# Reshaping a minibinder against a peptidase M15C domain

The binder covers a largely hydrophobic surface of helices and loops, edged with charged side chains, on the peptidase M15C domain-containing protein of Mycolicibacterium fortuitum.

Target sequence: MVGDVIGIFEDLYSVRFPVEKMRTVDHYPRAADELSMEDNNTSAFNCRPLPSGSWSLHAYGRAVDINPLVNPYISATGDLQPVTARAYLDRTRTDQGMIRDGDVVVRTFAARGWRWGGHWRDPIDYQHFERR

Starting minibinder, 67 residues: MTELEKFKPAWDLLGEVYNLLQDGKYNEKIDKKLYKKQKKLYKDDPEMLKAVDIIFKIARRFEKEQQ

The predicted pose of the binder on its target:
Amino acid sequence: MVGDVIGIFEDLYSVRFPVEKMRTVDHYPRAADELSMEDNNTSAFNCRPLPSGSWSLHAYGRAVDINPLVNPYISATGDLQPVTARAYLDRTRTDQGMIRDGDVVVRTFAARGWRWGGHWRDPIDYQHFERR
Amino acid sequence: MTELEKFKPAWDLLGEVYNLLQDGKYNEKIDKKLYKKQKKLYKDDPEMLKAVDIIFKIARRFEKEQQ
Repeated sequence: MVGDVIGIFEDLYSVRFPVEKMRTVDHYPRAADELSMEDNNTSAFNCRPLPSGSWSLHAYGRAVDINPLVNPYISATGDLQPVTARAYLDRTRTDQGMIRDGDVVVRTFAARGWRWGGHWRDPIDYQHFERR
Repeated sequence: MTELEKFKPAWDLLGEVYNLLQDGKYNEKIDKKLYKKQKKLYKDDPEMLKAVDIIFKIARRFEKEQQ
């Protein structure tokens, strides 16, 4: 899956999709997922409850999270991650790096067999792309 | 080496290169230094060396497009 991920990011750069930053998890104190998400950091290592049971998907490079501040995760019980992303629950906003249904980023991932978490219900995961 | 242990180094390198490109800091001097470092570090890991070569090929293409 390494080659898949590299190819996807090549495609995203080519179409000028704005990925804000891609810092290592070690950049954040104690590799804290919440701090990484609040910083809008694109990552492959943030763990959370997902319909796919997807702890292992992140571990094996089969899941990535794109611009997590502007594309928040909402748990089945309504819990928001990152907690500072409340304004971005309004998906009609036009902030750079927001992902909506039909966007070029969603189609780029889909062309390689990756599914977008923004279509899900309970939880909804606007940052999340995965491939089984 | 596990799949996770192999994926993380490639992801971290991809991110480092991507950040340099976005910040306008990727140039030939940085390319040579970073590429040499990766080839030395992963000399016994042929799968990671393939990822290194792919990442740097892409970075060089995008650097050229920005000039």

Binder helix 1 lays Phe7, Trp11 and Leu14 across target Val5, Phe9, Met22 and Phe45, while helix 3 meets target Ile6, Glu10 and Tyr13. All structures and effects on binding here are computed predictions, not measurements. Each variant is made from, and compared with, the parent sequence, meaning the best design so far.

## Y18D

Q: Where does the Y18D variant stand relative to the parent sequence in predicted binding?

A: Level with it, so the replacement is not kept. Binder Tyr18, in helix 1, rests against target Tyr13, Val19 and Met22. Aspartate gives up Val19 but hydrogen-bonds to Tyr13, which may offset the loss of the ring.

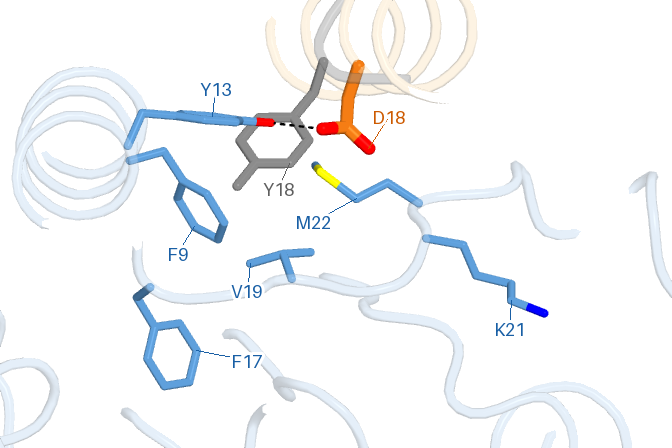
Y18D near target Tyr13, Val19 and Met22, with the old side chain gray, the new one orange and target residues blue. These views use one predicted model apiece and draw its polar contacts as dashes; the text counts only contacts that most of the models share.

## E3F/I58T

Q: After E3F/I58T, how well is this binder expected to bind?

A: Less well than before. In helix 1, Phe3 extends glutamate's contact with target Tyr60 to neighbours including Val2 and Ala59. In helix 3, Thr58 adds a hydrogen bond to target Glu10, which isoleucine only leans on. However, binder Leu14 leaves target Ile6 and binder Phe62 leaves Glu10, losses that may outweigh the gains.

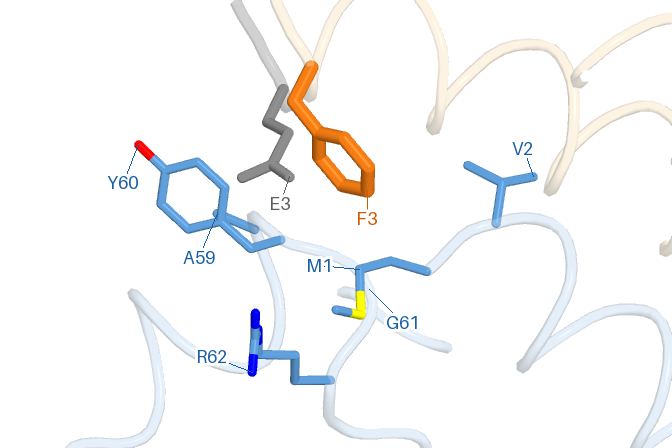
E3F with target Met1, Val2, Ala59 and Tyr60.

## L4F

Q: Is the L4F variant predicted to bind worse than the parent sequence?

A: No, about the same. Binder Leu4 touches target Ala59, and phenylalanine also reaches target Phe45. The added aromatic contact brings no evident benefit, so leucine stays.

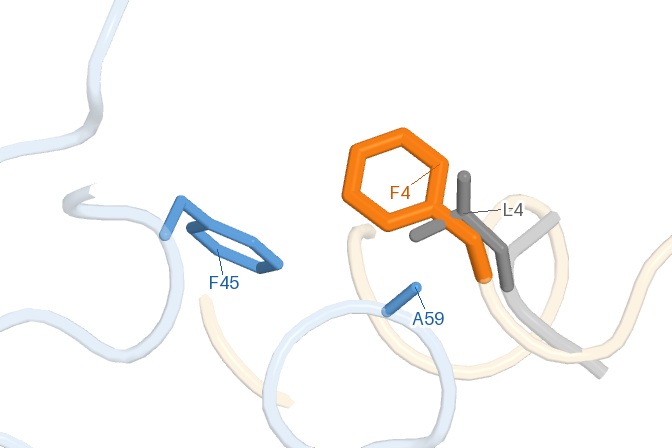
L4F beside target Phe45 and Ala59.

## D12F/F62Y

Q: Where does predicted binding place D12F/F62Y?

A: Behind the parent sequence. Binder position 12 trades target Thr24 for Phe45. In helix 3, Tyr62 gains a backbone hydrogen bond with target Tyr13 but loses phenylalanine's contacts with Glu10 and Ser14. The start of helix 1 also sheds contacts, suggesting a shifted fit that either replacement could cause.

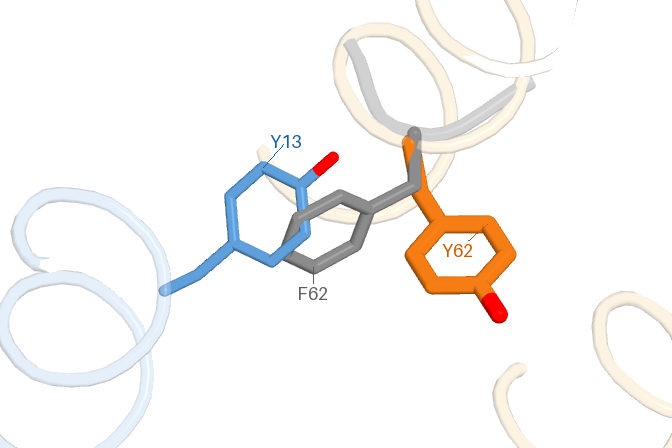
F62Y beside target Tyr13, with the old binder laid onto the new pose.

## E65Y

Q: After E65Y, how well should this binder bind?

A: About as well as before, by prediction, and Glu65 stays. This helix 3 glutamate only grazes target Arg16, and tyrosine merely brushes Arg16 and Tyr13. Binder Gln66 loses its hydrogen bond to target Tyr13 at no apparent cost.

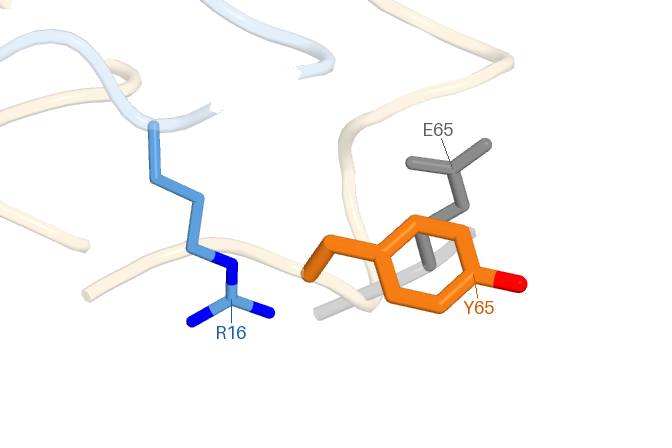
E65Y near target Arg16.

## G15I/R61Y

Q: Is modelled binding worse after G15I/R61Y?

A: Yes, it is worse. Binder Gly15 lies just within reach of target Met22, and binder Arg61 forms a salt bridge with target Glu10. Isoleucine might crowd the interface, and tyrosine lacks the positive charge, but the variant's placement is too uncertain to confirm either explanation.

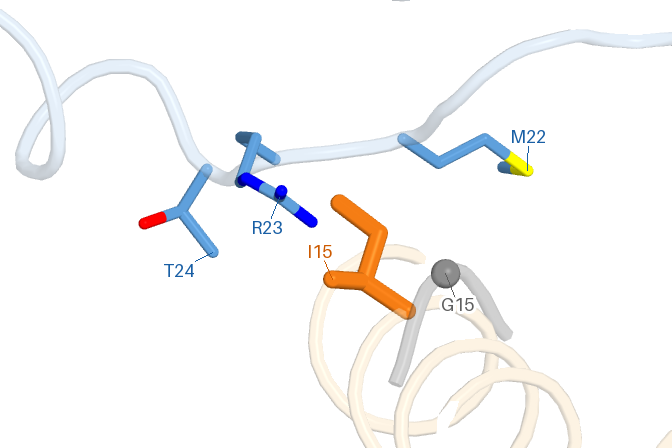
G15I with target Met22, Arg23 and Thr24.

## Y18L/Q22R

Q: How does Y18L/Q22R compare with the parent sequence in computed binding?

A: They are level, and neither replacement is kept. Binder Leu18 retains target Tyr13 and Met22 while swapping Val19 for Phe9. Binder Gln22 hydrogen-bonds to the target backbone at Val19 and Glu20; arginine keeps the Glu20 bond and lies along Lys21. These look like even trades.

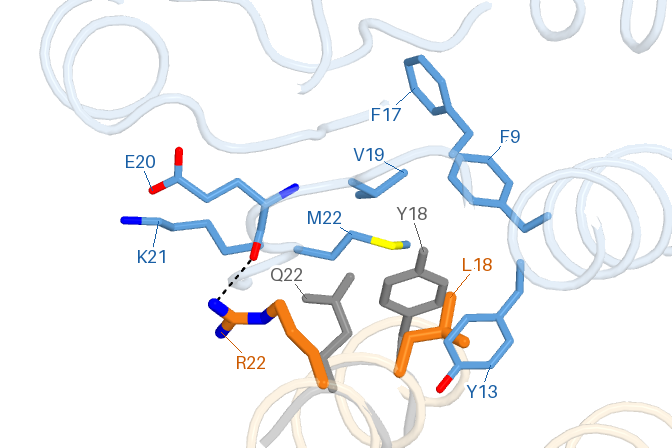
Y18L/Q22R among target Phe9, Tyr13, Glu20, Lys21 and Met22.

## A51N

Q: After A51N, how well is this binder predicted to bind?

A: Far better than before, and the variant becomes the parent sequence. In helix 3, alanine and asparagine alike only skim target Val2 and Ile6, so direct contacts do not explain the gain. Elsewhere, binder Leu4 reaches target Phe45, binder Leu14 moves from target Met22 to Val5, and the backbone of binder Leu21 hydrogen-bonds to target Tyr13. The whole binder may settle slightly differently.

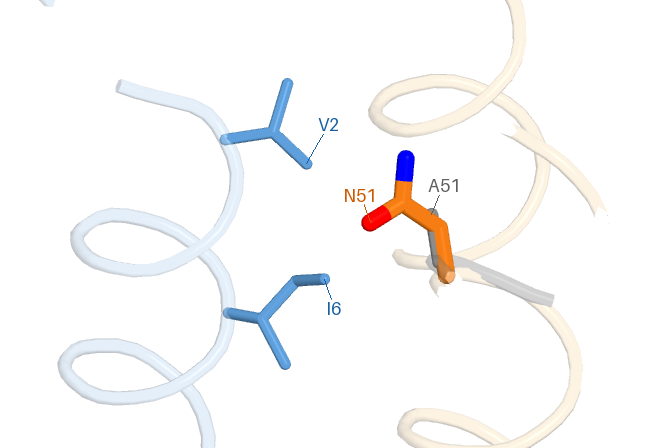
A51N near target Val2 and Ile6.

## G15S/I54Q

Q: Does G15S/I54Q weaken predicted binding relative to the parent sequence, now carrying Asn51?

A: Yes, it does. Binder Gly15 and Ile54 hardly meet the target, whereas Ser15 presses on target Met22, and Gln54 contacts target Ile6 and hydrogen-bonds to the Gly3 backbone. Binder Leu14 loses target Val5. Polar groups beside hydrophobic residues may cost more in shed water than they return.

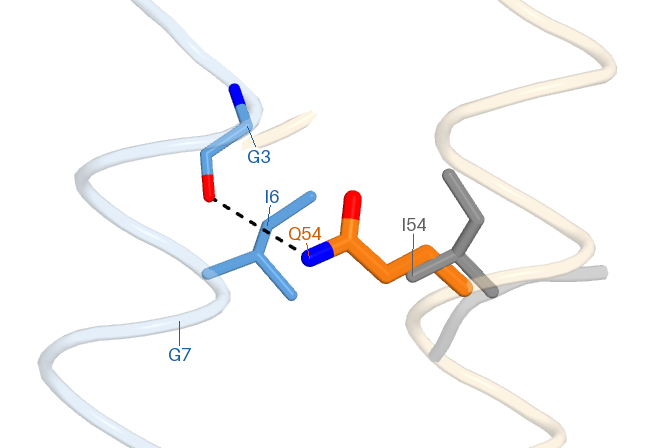
I54Q with target Gly3, Ile6 and Gly7.

## L21F/I58R

Q: Where does L21F/I58R stand in modelled binding?

A: Far behind the parent sequence. Binder Leu21 holds target Tyr13 through packing and a backbone hydrogen bond, while phenylalanine finds no stable partner. Binder Arg58 lies against target Glu10, as isoleucine does, without forming a salt bridge. Binder Leu14, Tyr18 and Phe62 also lose contacts, so one or both larger side chains may disturb the fit.

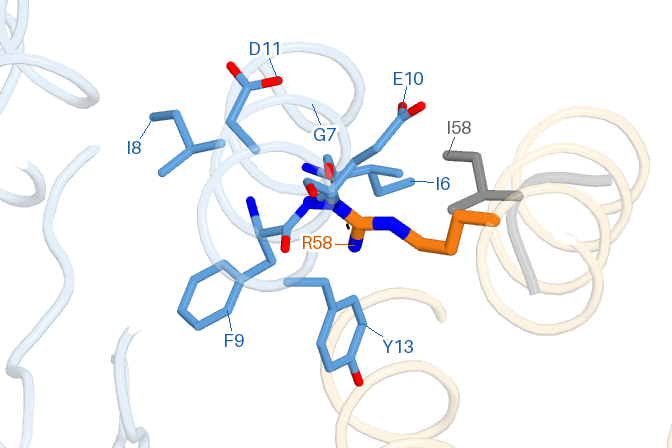
I58R near target Ile6, Glu10 and Tyr13.

## Q66K

Q: After Q66K, what binding is expected?

A: About the same as before, so Gln66 stays. Lysine, near the binder's C-terminus, drops glutamine's hydrogen bond to target Tyr13 and makes no lasting contact. As with E65Y, that bond seems dispensable.

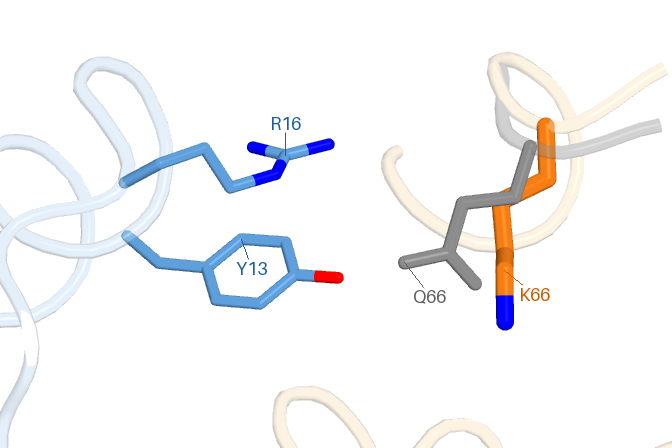
Q66K with target Tyr13 and Arg16.

## L4A/R61Y

Q: Is L4A/R61Y predicted to be a worse binder than the parent sequence?

A: Yes. Shortening binder Leu4 preserves contact with target Ala59 but forfeits Phe45, and binder Tyr61 abandons the salt bridge to target Glu10. Either loss could matter, and this variant cannot separate them.

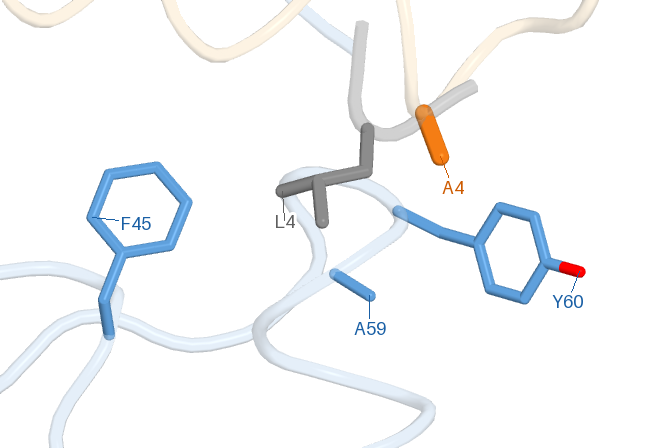
L4A near target Phe45, Ala59 and Tyr60.

## E3L

Q: Where does the prediction put E3L relative to the parent sequence?

A: Level with it, and Glu3 stays. This binder glutamate touches target Tyr60, whereas leucine has no consistent partner. The contact, at the tip of helix 1, apparently contributes little.

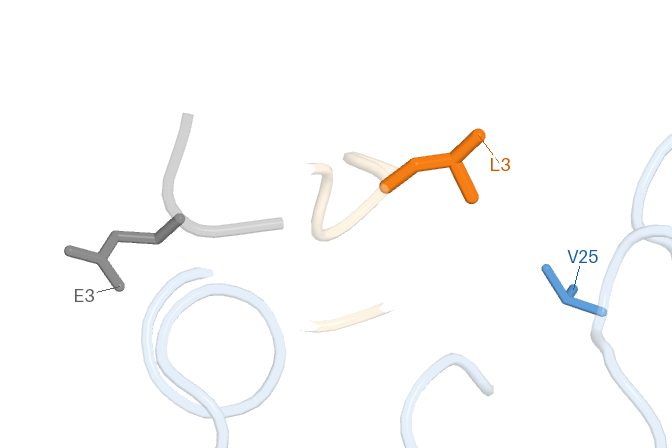
E3L with target Val25, the old binder laid onto the new pose.

## R61K

Q: After R61K, how well is this binder expected to bind?

A: About as well as before, so arginine remains. Binder Lys61 preserves the salt bridge to target Glu10, suggesting that either long, positive side chain serves here.

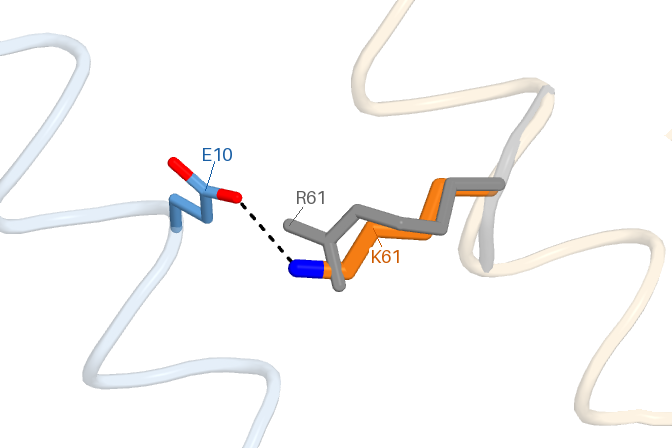
R61K beside target Glu10.

## L4M

Q: Is computed binding worse after L4M?

A: No, it is about the same, and leucine stays. Binder Met4 loses target Phe45 but still covers Ala59, where the two backbones now form a hydrogen bond. A flexible hydrophobic chain seems an adequate substitute.

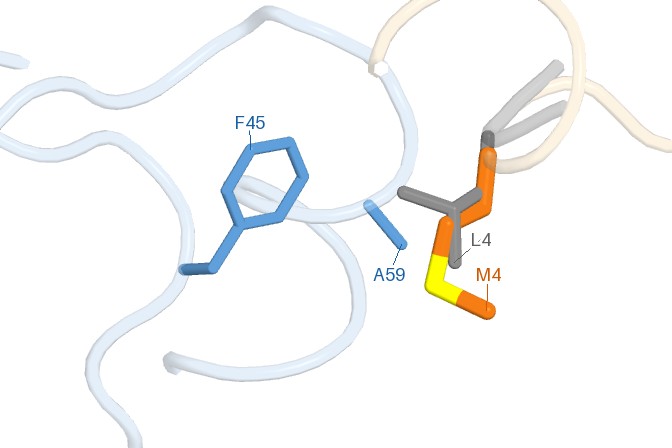
L4M with target Phe45 and Ala59.

## W11F/Q22H

Q: Where does W11F/Q22H stand in predicted binding?

A: Ahead of the parent sequence, which it replaces. Binder Phe11 keeps tryptophan's contacts with target Val5, Met22, Ser43, Ala44 and Phe45, but not Phe9, Thr42 or Val64. Binder His22 loses glutamine's hydrogen bond to the target Val19 backbone, and binder Tyr18 supplies one instead. The smaller ring at position 11 may seat more comfortably, though neither replacement can be credited alone.

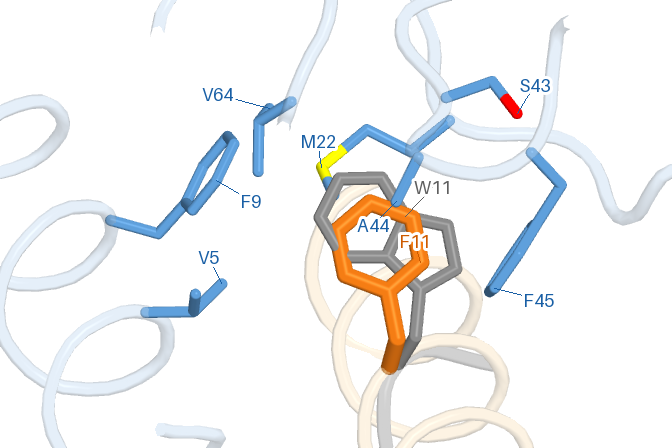
W11F among target Val5, Phe9, Met22, Phe45 and Val64.

## L4E

Q: After L4E, how well is this updated binder predicted to bind?

A: Less well than before. Binder Leu4 nestles against target Phe45 and Ala59, which glutamate scarcely reaches; a carboxylate probably suits this nonpolar patch poorly. Target Asp26 gains a salt bridge with binder Lys8 but also sits near the like charge of binder Asp12.

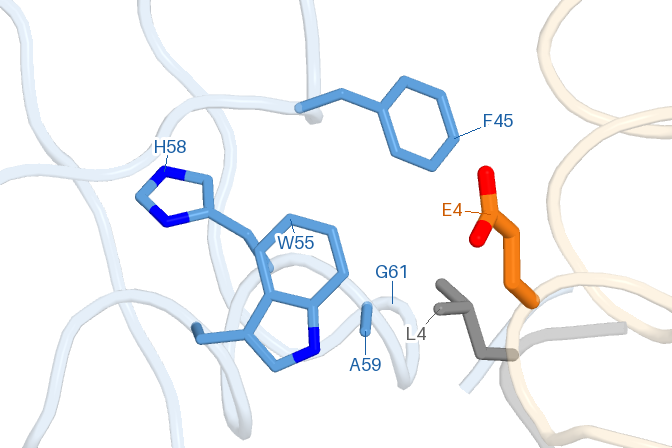
L4E near target Phe45, His58 and Ala59.

## R61K with Phe11 and His22

Q: Does R61K worsen modelled binding in this parent sequence?

A: No, it is about the same, and arginine is retained. Binder Lys61 again pairs with target Glu10 as arginine does, so the tolerance survives the changes in helix 1.

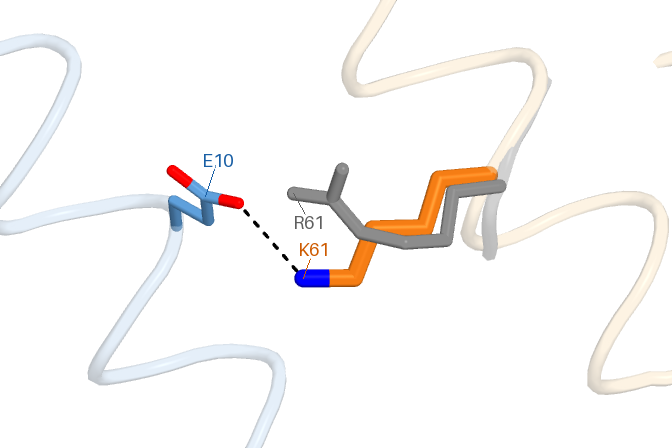
R61K with target Glu10.

## L4E/A10L

Q: Where does L4E/A10L stand in computed binding?

A: Far behind the parent sequence. Binder Glu4 now lies on target Phe45, Cys47 and Ala59, while binder Leu10 only grazes target Val2, where alanine sits snugly. Binder Phe7 loses target Val5, Ala44 and Gly61. The drop is larger than for L4E alone, suggesting that, alongside Glu4, bulk at position 10 dislodges Phe7.

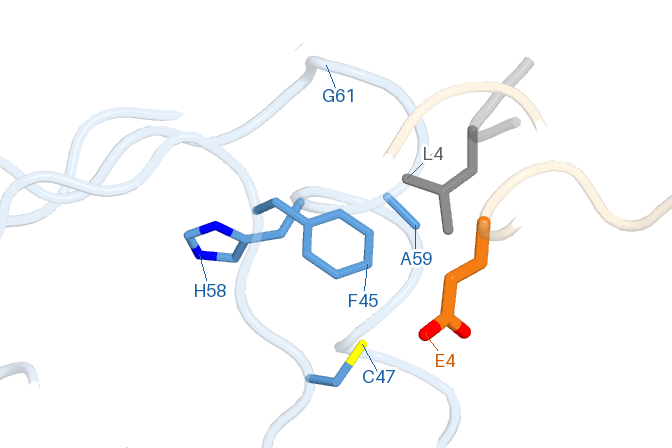
L4E among target Phe45, Cys47 and Ala59.

## What this target wants from a binder

The best design carries W11F/Q22H/A51N and is predicted to bind far better than the start, with a confidently modelled interface.

Final sequence: MTELEKFKPAFDLLGEVYNLLHDGKYNEKIDKKLYKKQKKLYKDDPEMLKNVDIIFKIARRFEKEQQ

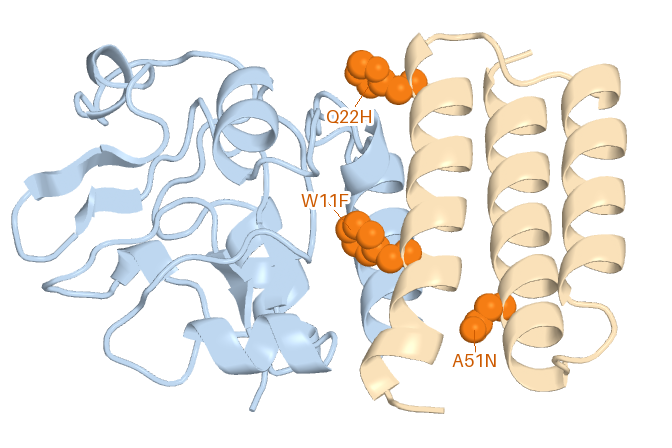
The whole final complex, with the target pale blue, the binder pale orange and side chains that differ from the start as orange spheres.

The predictions favor a hydrophobic face on binder helix 1. Phe7, Phe11 and Leu14 cover the target surface around Val5, Phe9, Met22 and Phe45, and binder Leu21 meets target Tyr13. Binder position 4 prefers a sizeable nonpolar side chain, whether leucine, methionine or phenylalanine. Phe11 is favored together with His22.

On helix 3, they favor Asn51 beside target Ile6, the largest gain, though its cause is unclear. They also favor keeping Ile58 and Phe62 against target Glu10, with arginine or lysine at binder position 61 to pair with its charge.

Binder positions 3, 18, 65 and 66 each tolerate some change. The predictions argue against glutamate at position 4 and, on the weaker evidence of paired replacements, against enlarging Ala10, Gly15 or Leu21, replacing Ile58 with threonine or arginine, or removing the charge at 61. Extra contacts alone are a poor guide, since several variants add them while loosening the existing hydrophobic packing.